# Side-chain swaps in a minibinder against head decoration protein D

The target is bacteriophage lambda head decoration protein D, from Fusobacteriaceae.

Target sequence: MKNTITTFEWEAAKAGLFPEVVGKAIIKSGAVLEAGSLLGEHSDGTSNIAGEVDYTDINAILIEDVDATAGDTEVDVILTGEYNQEYLKVKEDSDIKSFIKAARKNSIFIKEVY

Starting binder: MPKPSKEALEAMKAHLKGYEEQEVDEPDEIIKVLLKLFPEAKELAERLKTEGIEGVKRAVEELLS

Modelled complex:
């Protein structure tokens, strides 16, 4: 058994009092994502890391690491809340700040906290 | 029509307070999320278009009393 399973550190990442709600998302086949990944949803109902082409509905945060290389994989996600951008991950070469307005439309409030 | 549960009403009240604190002023975006989270409170969520956050907060508080 692997001795490392990473989960999103909710209390450390929390930037305010907006209520946190958990739901489900389907991670697109082939993706390998870390806990704390900001997720976009494709029109086909699957999700991938924010910054991936066509995954533009920024509506969730990944709670635990996921390896979807074997196929589409259902996972627990955060649907709403207020979080420090330092704990969130996006596609390599993307800027987290470019997703703030899109995430806000789905009640995910990304903050810079000192 | 059936009342939303006390738990849903209390959670919805907390979300409405959160939207005020975040200064969200896009009712359609709030309604979309509230319908996803609180489907039993659909009629209350849709009143955001006409009554605003304050009006819906009042309606929720009346149902809780």

All structures and binding effects here are model predictions, and none is an experimental finding.

## The two interface helices

The first design is p.Gln22Leu/p.Val33His. Binder Gln22, in helix 1, hydrogen-bonds to target Glu82 and Lys111, makes a backbone hydrogen bond with Arg104 and touches Phe109. Binder Val33, in helix 2, rests against target Asn106 and Ser107. Compared with the starting baseline, the pair is predicted to reduce affinity sharply. No reliable complex emerges. Leucine cannot make side-chain hydrogen bonds and histidine may crowd the valine site, so either could be responsible.

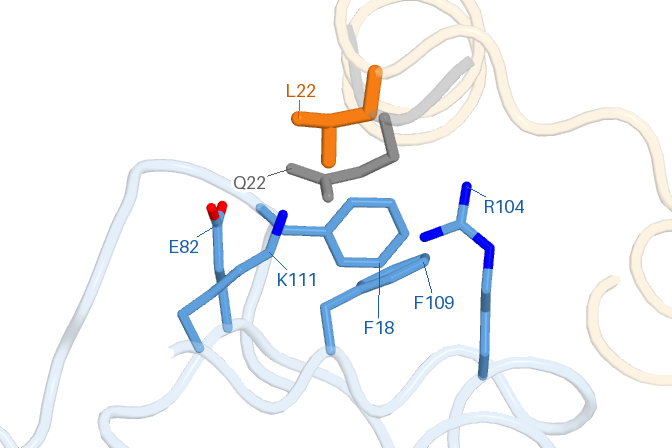
The p.Gln22Leu swap is laid onto the baseline pose near target Glu82, Phe109 and Lys111, with the old side chain gray, the new one orange and target residues blue. Only one of the repeated predictions is pictured each time, with dashes for its possible hydrogen bonds; the discussion ignores those that don't recur across predictions.

In p.Ala14Leu/p.Val33Tyr, the valine swap is paired with one at helix 1's Ala14, which only grazes target Pro19. Together they give a predicted affinity that is badly compromised. The binder's placement is uncertain. Tyrosine may be too large beside target Asn106 and Ser107, though Leu14 could contribute.

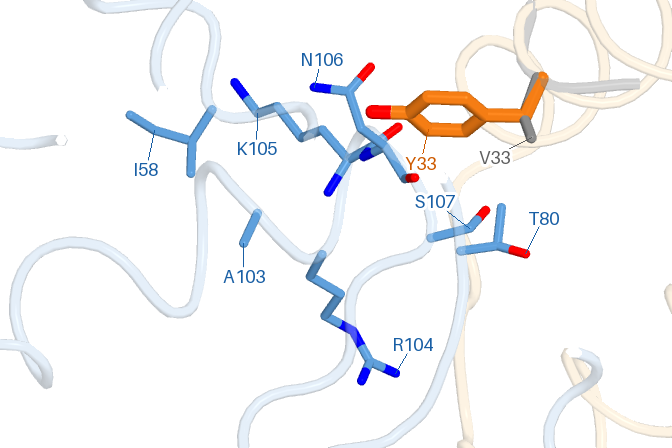
The p.Val33Tyr swap is laid onto the baseline pose near target Thr80, Asn106 and Ser107.

Next is p.His15Phe, at a helix 1 residue lying against target Phe18 and Pro19. Swapping it in is expected to leave a stronger binder, and it becomes the baseline. Phe15 keeps those contacts and also reaches target Val21 and Thr80, while binder Gln22 settles against target Glu82. A slightly larger, nonpolar ring probably suits this mostly hydrophobic patch better than histidine, whose nitrogens are costly to bury without partners.

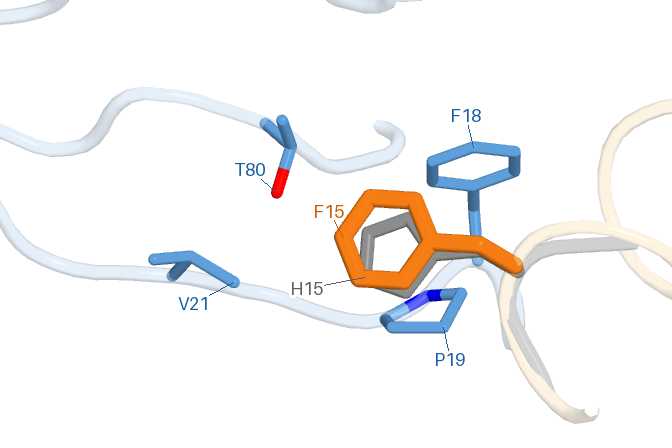
The p.His15Phe swap is shown with target Phe18, Pro19, Val21 and Thr80.

## In and around the connecting loop

The design p.Tyr19Val/p.Val24Glu alters Tyr19 in helix 1, which contacts target Phe18 and Ser107 and hydrogen-bonds to the serine, and the loop's Val24, which leans on target Phe109. The pair is predicted to lower affinity greatly. The model finds no convincing pose. Valine lacks tyrosine's reach and hydroxyl, and glutamate brings a charge to an aromatic surface, so both may hurt.

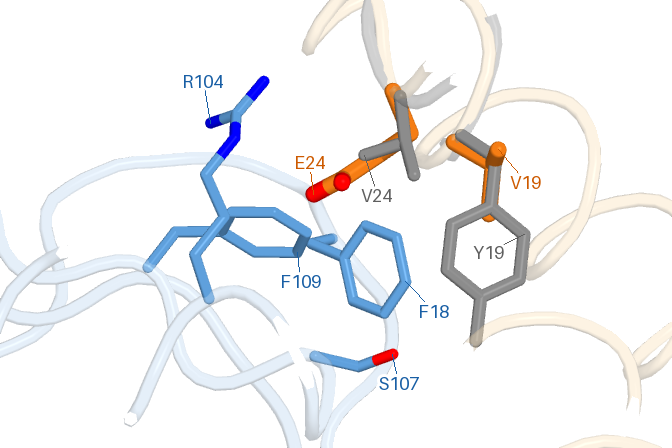
The p.Tyr19Val/p.Val24Glu swaps are laid onto the baseline pose near target Phe18, Ser107 and Phe109.

With p.Gly18Glu/p.Glu29Leu, the changes fall on binder Gly18, which brushes target Phe18 from helix 1, and binder Glu29, which meets target Lys105 from helix 2. Modelled affinity is severely compromised, and no dependable pose remains. There may be little room for a side chain at 18, or the acid near the lysine may be missed.

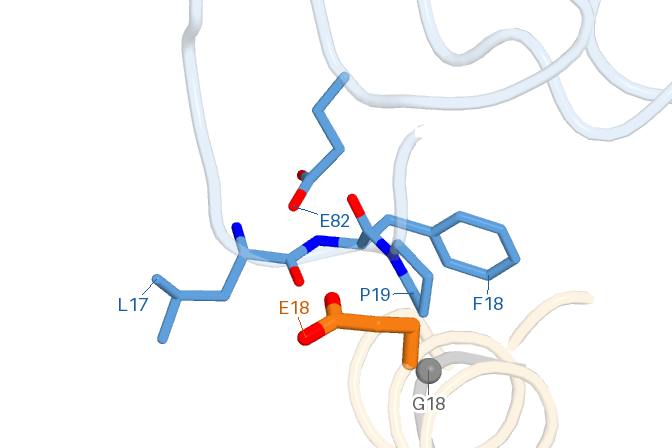
The p.Gly18Glu swap is laid onto the baseline pose near target Phe18, Pro19 and Glu82.

The design p.Phe15Leu/p.Glu23Trp replaces the ring spanning target Phe18, Pro19, Val21 and Thr80, along with a loop glutamate that just reaches target Arg104. It is expected to be a much weaker binder. Leu15 retains target Phe18 and Pro19 but loses Val21 and Thr80, and Trp23 finds no lasting partner. Leucine's shorter reach is a plausible cause, though the tryptophan may also disturb the loop.

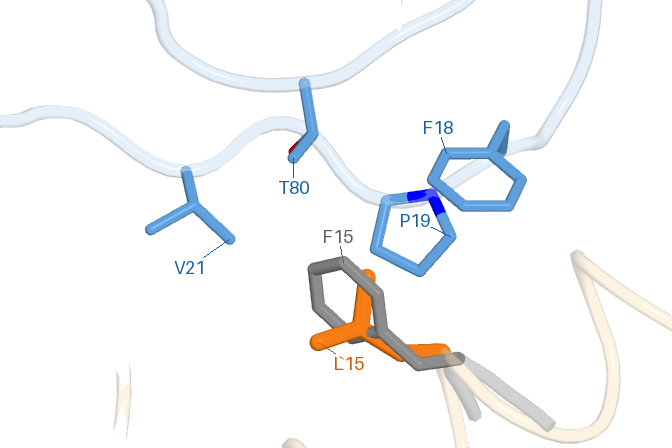
The p.Phe15Leu swap is shown with target Phe18, Pro19, Val21 and Thr80.

In p.Glu23Gly/p.Ala41Leu, the same glutamate near target Arg104 changes together with Ala41, a binder loop residue with no regular target contact. The pair is predicted to enhance affinity, and both swaps join Phe15 in the baseline. Gly23 still only skims target Arg104, Leu41 stays off the interface, and binder Leu37 regains a contact with target Leu79 seen in the starting design. These contacts explain little. Glycine might ease the loop's turn, or leucine might steady the fold, but their effects cannot be separated.

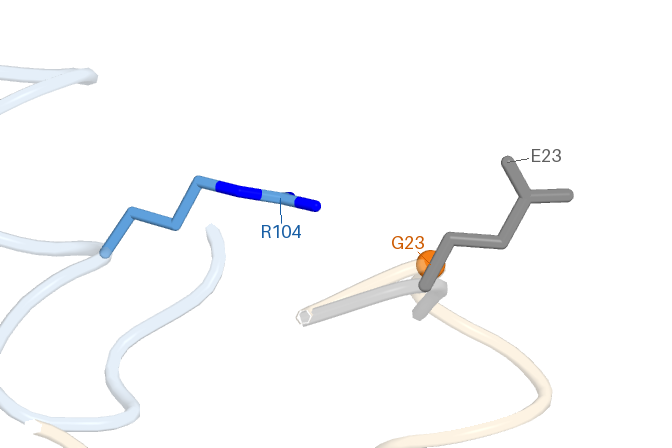
The p.Glu23Gly swap is shown with target Arg104.

## Helix 2 and its neighbours across the interface

The design p.Glu29Asn/p.Lys36Asp changes two helix 2 residues, which lie against target Lys105 and Leu79 respectively. Predicted affinity falls steeply. Asn29 hardly reaches the lysine, Asp36 disengages and the binder shifts. Its Val33 moves from target Asn106 and Ser107 to Val21 and Thr80, and its Leu37 leaves target Leu79. The shorter side chains may no longer hold the helix in place.

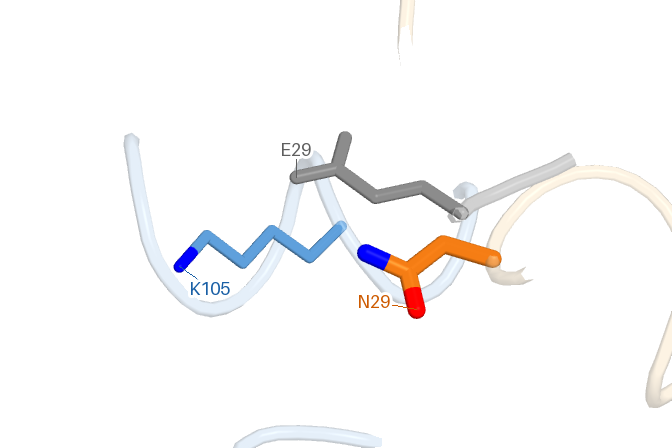
The p.Glu29Asn swap is shown with target Lys105.

Next, p.Tyr19Gln/p.Gln22Val changes the tyrosine, which in this baseline touches target Phe109 as well as Phe18 and Ser107, and the glutamine bonded to target Glu82 and Lys111. The result is expected to bind far more weakly. Its position on the target is unresolved. Losing an aromatic ring and a hydrogen-bonding amide together probably strips helix 1 of much of its hold.

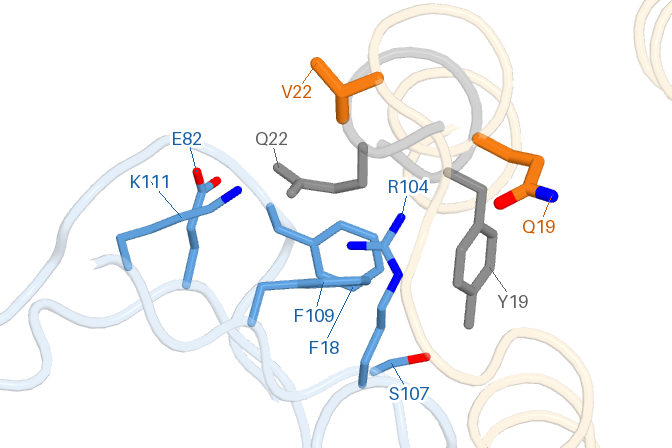
The p.Tyr19Gln/p.Gln22Val swaps are laid onto the baseline pose near target Phe18, Glu82, Ser107, Phe109 and Lys111.

The design p.Val33Ala/p.Leu37Val shortens two helix 2 side chains, the first beside target Asn106 and Ser107, the second on target Val21 and Leu79. This is predicted to reduce affinity substantially. Ala33 makes only glancing contact with target Leu79 and Thr80, while Val37 keeps target Val21 alone. The smaller residues likely leave the interface underfilled.

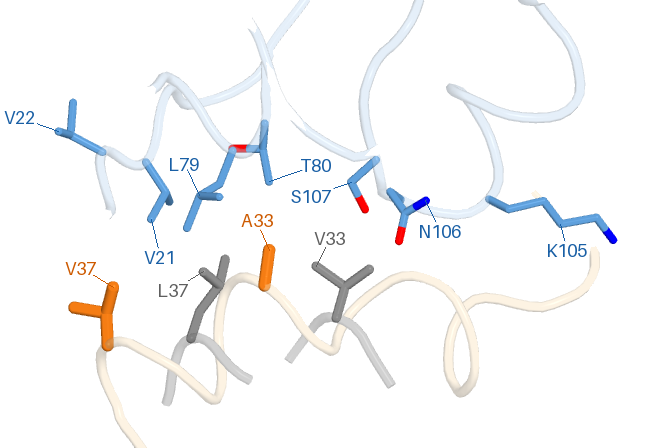
The p.Val33Ala/p.Leu37Val swaps are shown with target Val21, Leu79, Thr80, Asn106 and Ser107.

On its own, p.Leu37Lys replaces the leucine on target Val21 and Leu79. The computed affinity is heavily compromised. Lys37 scarcely meets target Val21, and other contacts rearrange. Binder Tyr19, Glu29 and Val33 lose their packing with target Ser107, Lys105 and Asn106 respectively. Binder Ile30 picks up target Lys105 and a backbone hydrogen bond with Ser107, and binder Val33 reaches target Leu79. A charged tip seems a poor match for this hydrophobic spot, and the new contacts do not compensate.

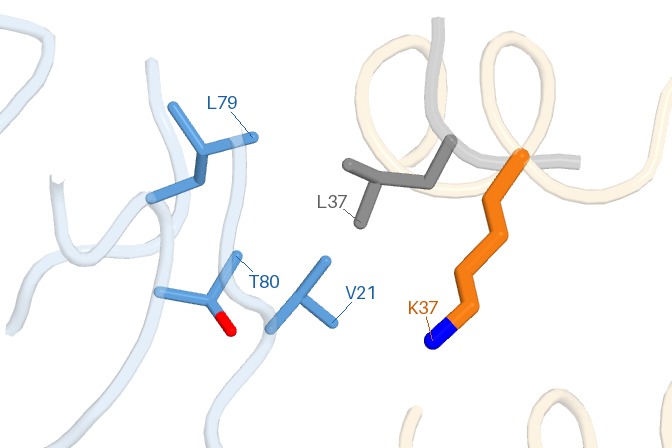
The p.Leu37Lys swap is shown with target Val21, Leu79 and Thr80.

The single swap p.Val33Pro returns to the site beside target Asn106 and Ser107. It is expected to leave a much weaker binder. Pro33 sits only loosely by target Lys105 and Ser107, and binder Glu29 loses that lysine, although binder Gly23 gains a backbone hydrogen bond with target Arg104. Proline has no backbone NH for helical hydrogen bonding, so it may distort helix 2 as well as fit the site poorly.

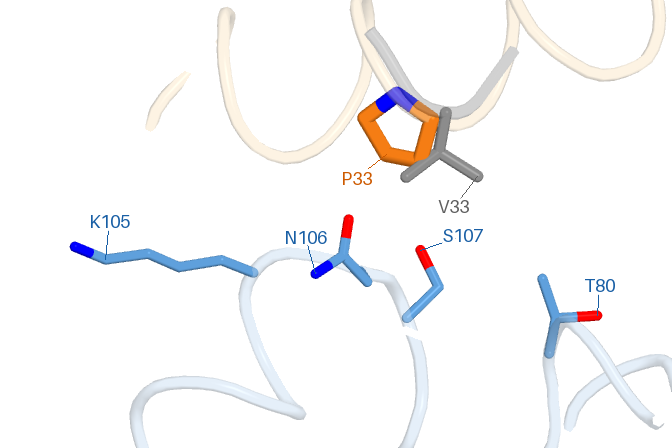
The p.Val33Pro swap is shown with target Lys105, Asn106 and Ser107.

In p.Lys36Glu/p.Leu37Val, both original residues touch target Leu79, and the leucine also covers target Val21. The pair is predicted to cut affinity drastically. No trustworthy arrangement is found. Both side chains are shortened, which may uncover Leu79, and the charge reversal could add to the loss.

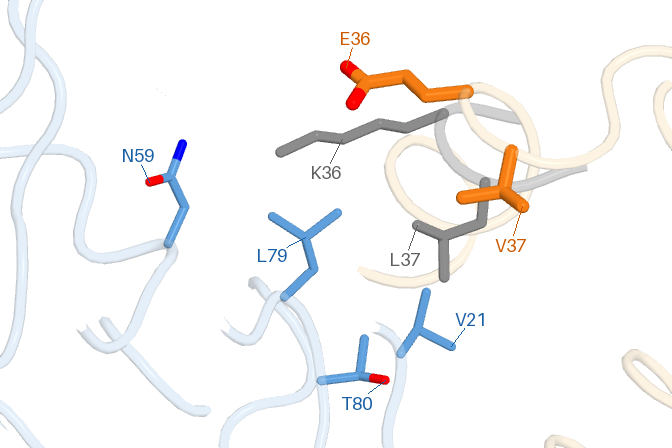
The p.Lys36Glu/p.Leu37Val swaps are laid onto the baseline pose near target Val21, Asn59 and Leu79.

The design p.Ala14Met/p.Lys36Thr changes the alanine at the edge of target Pro19 and the lysine on target Leu79. Modelled affinity is compromised, though less severely than with the preceding design. Met14 makes fuller contact with the proline, but Thr36 falls out of contact. Lysine's long carbon chain may contribute more than the added methionine does.

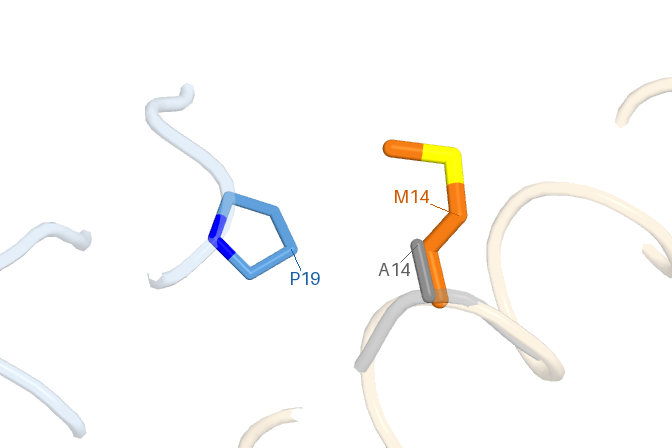
The p.Ala14Met swap is shown with target Pro19.

With p.Gly18Phe/p.Val33Gln, the glycine near target Phe18 and the valine by target Asn106 and Ser107 both grow. The design is expected to bind far less well, and the model cannot place it reliably. Crowding at either site would fit the earlier enlargements, although none of those was tested alone.

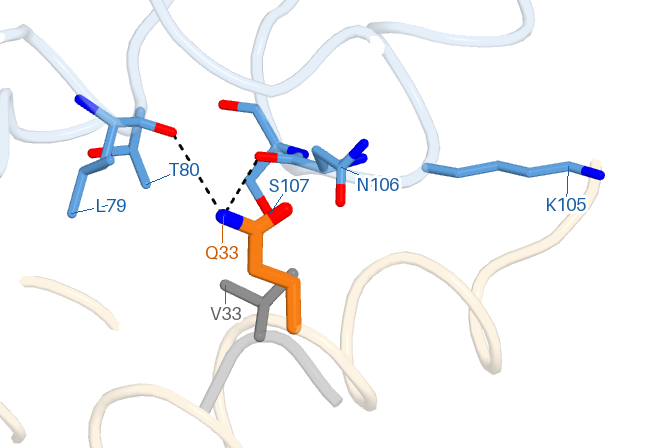
The p.Val33Gln swap is laid onto the baseline pose near target Lys105, Asn106 and Ser107.

## The target's aromatic patches

The swap p.Val24Ala trims the loop residue resting on target Phe109. It is predicted to reduce affinity greatly, with no credible pose left. Since only two methyl groups are removed, valine's nonpolar bulk appears important, either for covering the ring or for shaping the loop.

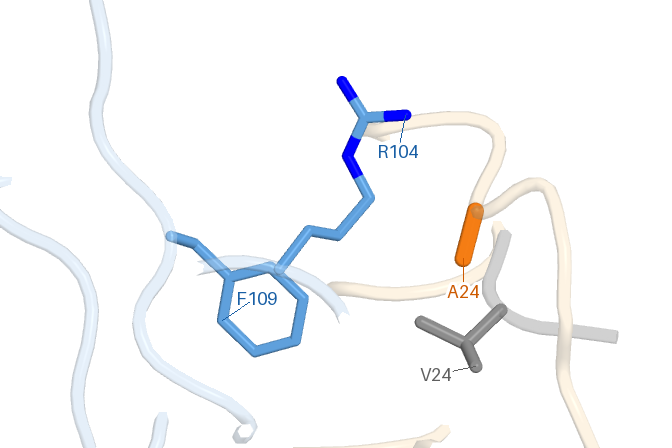
The p.Val24Ala swap is laid onto the baseline pose near target Arg104 and Phe109.

Next, p.Tyr19Ile replaces the residue that bridges target Phe18 and Phe109 and hydrogen-bonds to target Ser107. Its predicted affinity is deeply compromised. The complex is again poorly defined. Hydrophobicity alone seems insufficient here, as isoleucine offers neither the flat ring nor the hydroxyl.

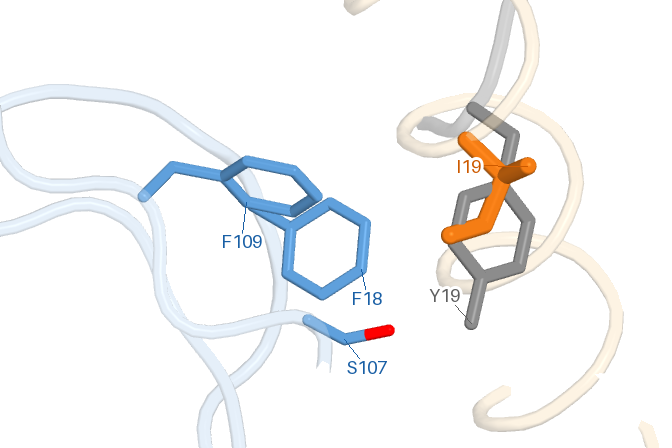
The p.Tyr19Ile swap is laid onto the baseline pose near target Phe18, Ser107 and Phe109.

The design p.Phe15Leu/p.Glu29Asn combines swaps at the ring over target Phe18, Pro19, Val21 and Thr80 and the glutamate against target Lys105. It is expected to be a far weaker binder. Asn29 keeps the lysine contact this time, while Leu15 again misses target Val21 and Thr80. The repeated loss points toward position 15, but the missing charge at 29 may also matter.

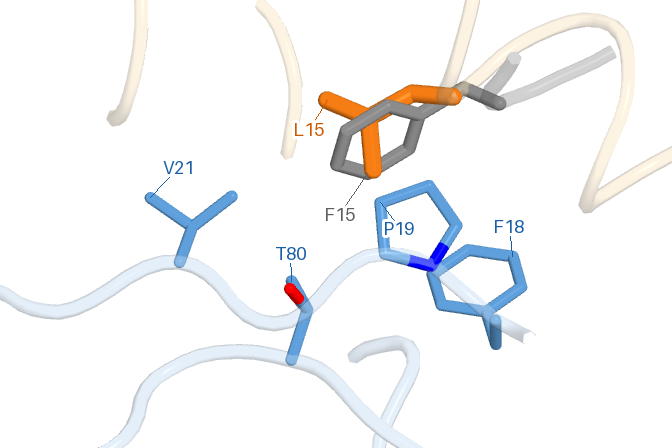
The p.Phe15Leu swap is shown with target Phe18, Pro19, Val21 and Thr80.

The design p.Tyr19Phe/p.Glu29Ala removes the hydroxyl bonded to target Ser107 and the acid beside target Lys105. The pair is predicted to reduce affinity sharply. Phe19 keeps target Phe18 but loses Ser107 and Phe109. Ala29 still touches the lysine, and binder Lys32 gains a hydrogen bond to target Asn106. The hydroxyl may anchor the ring in place, although the swap at 29 prevents a firm attribution.

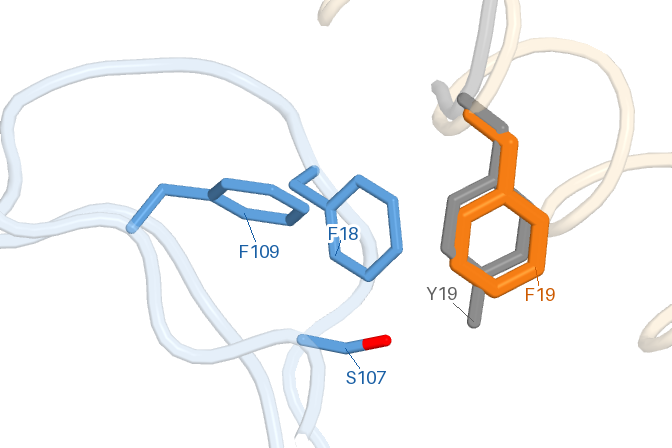
The p.Tyr19Phe swap is shown with target Phe18, Ser107 and Phe109.

## The complex as a whole

The best design overall is p.His15Phe/p.Glu23Gly/p.Ala41Leu. It is predicted to bind far better than the starting binder, with a confidently modelled interface.

Final binder: MPKPSKEALEAMKAFLKGYEEQGVDEPDEIIKVLLKLFPELKELAERLKTEGIEGVKRAVEELLS

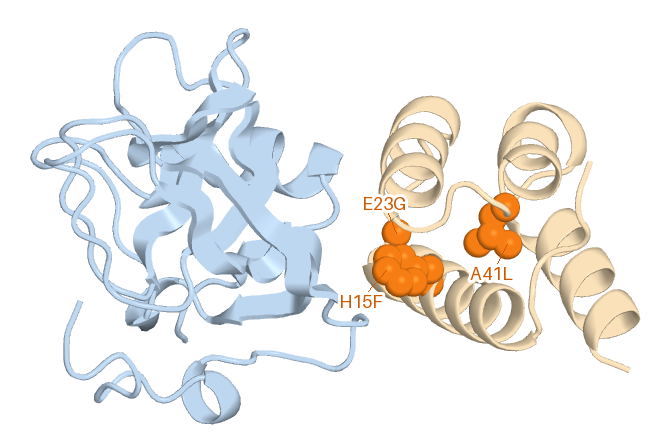
The final complex is shown with the target pale blue, the binder pale orange and the side chains that differ from the start as orange spheres.

On binder helix 1, the predictions favor phenylalanine at 15, covering target Phe18, Pro19, Val21 and Thr80, and tyrosine at 19, joining the target's two phenylalanines and bonding to its Ser107. In the loop, they favor valine at 24 against target Phe109. On helix 2, they favor compact valine at 33 by target Asn106 and Ser107, and leucine at 37 on target Val21 and Leu79. Single swaps support each of these choices.

Paired swaps give less certain support for keeping binder Gly18 small, Gln22 bonded to target Glu82 and Lys111, Glu29 beside target Lys105 and Lys36 long enough to reach target Leu79. Binder Gly23 and Leu41 are favored as a pair. Binder Lys32 forms a salt bridge with target Asp57, but is never varied.

The predictions argue against losing the ring at binder position 15 or 19, trimming Val24, putting proline in helix 2 at 33 or placing a positive charge at 37. Larger side chains at 18 and 33, and shorter ones at 36 and 37, also look best avoided.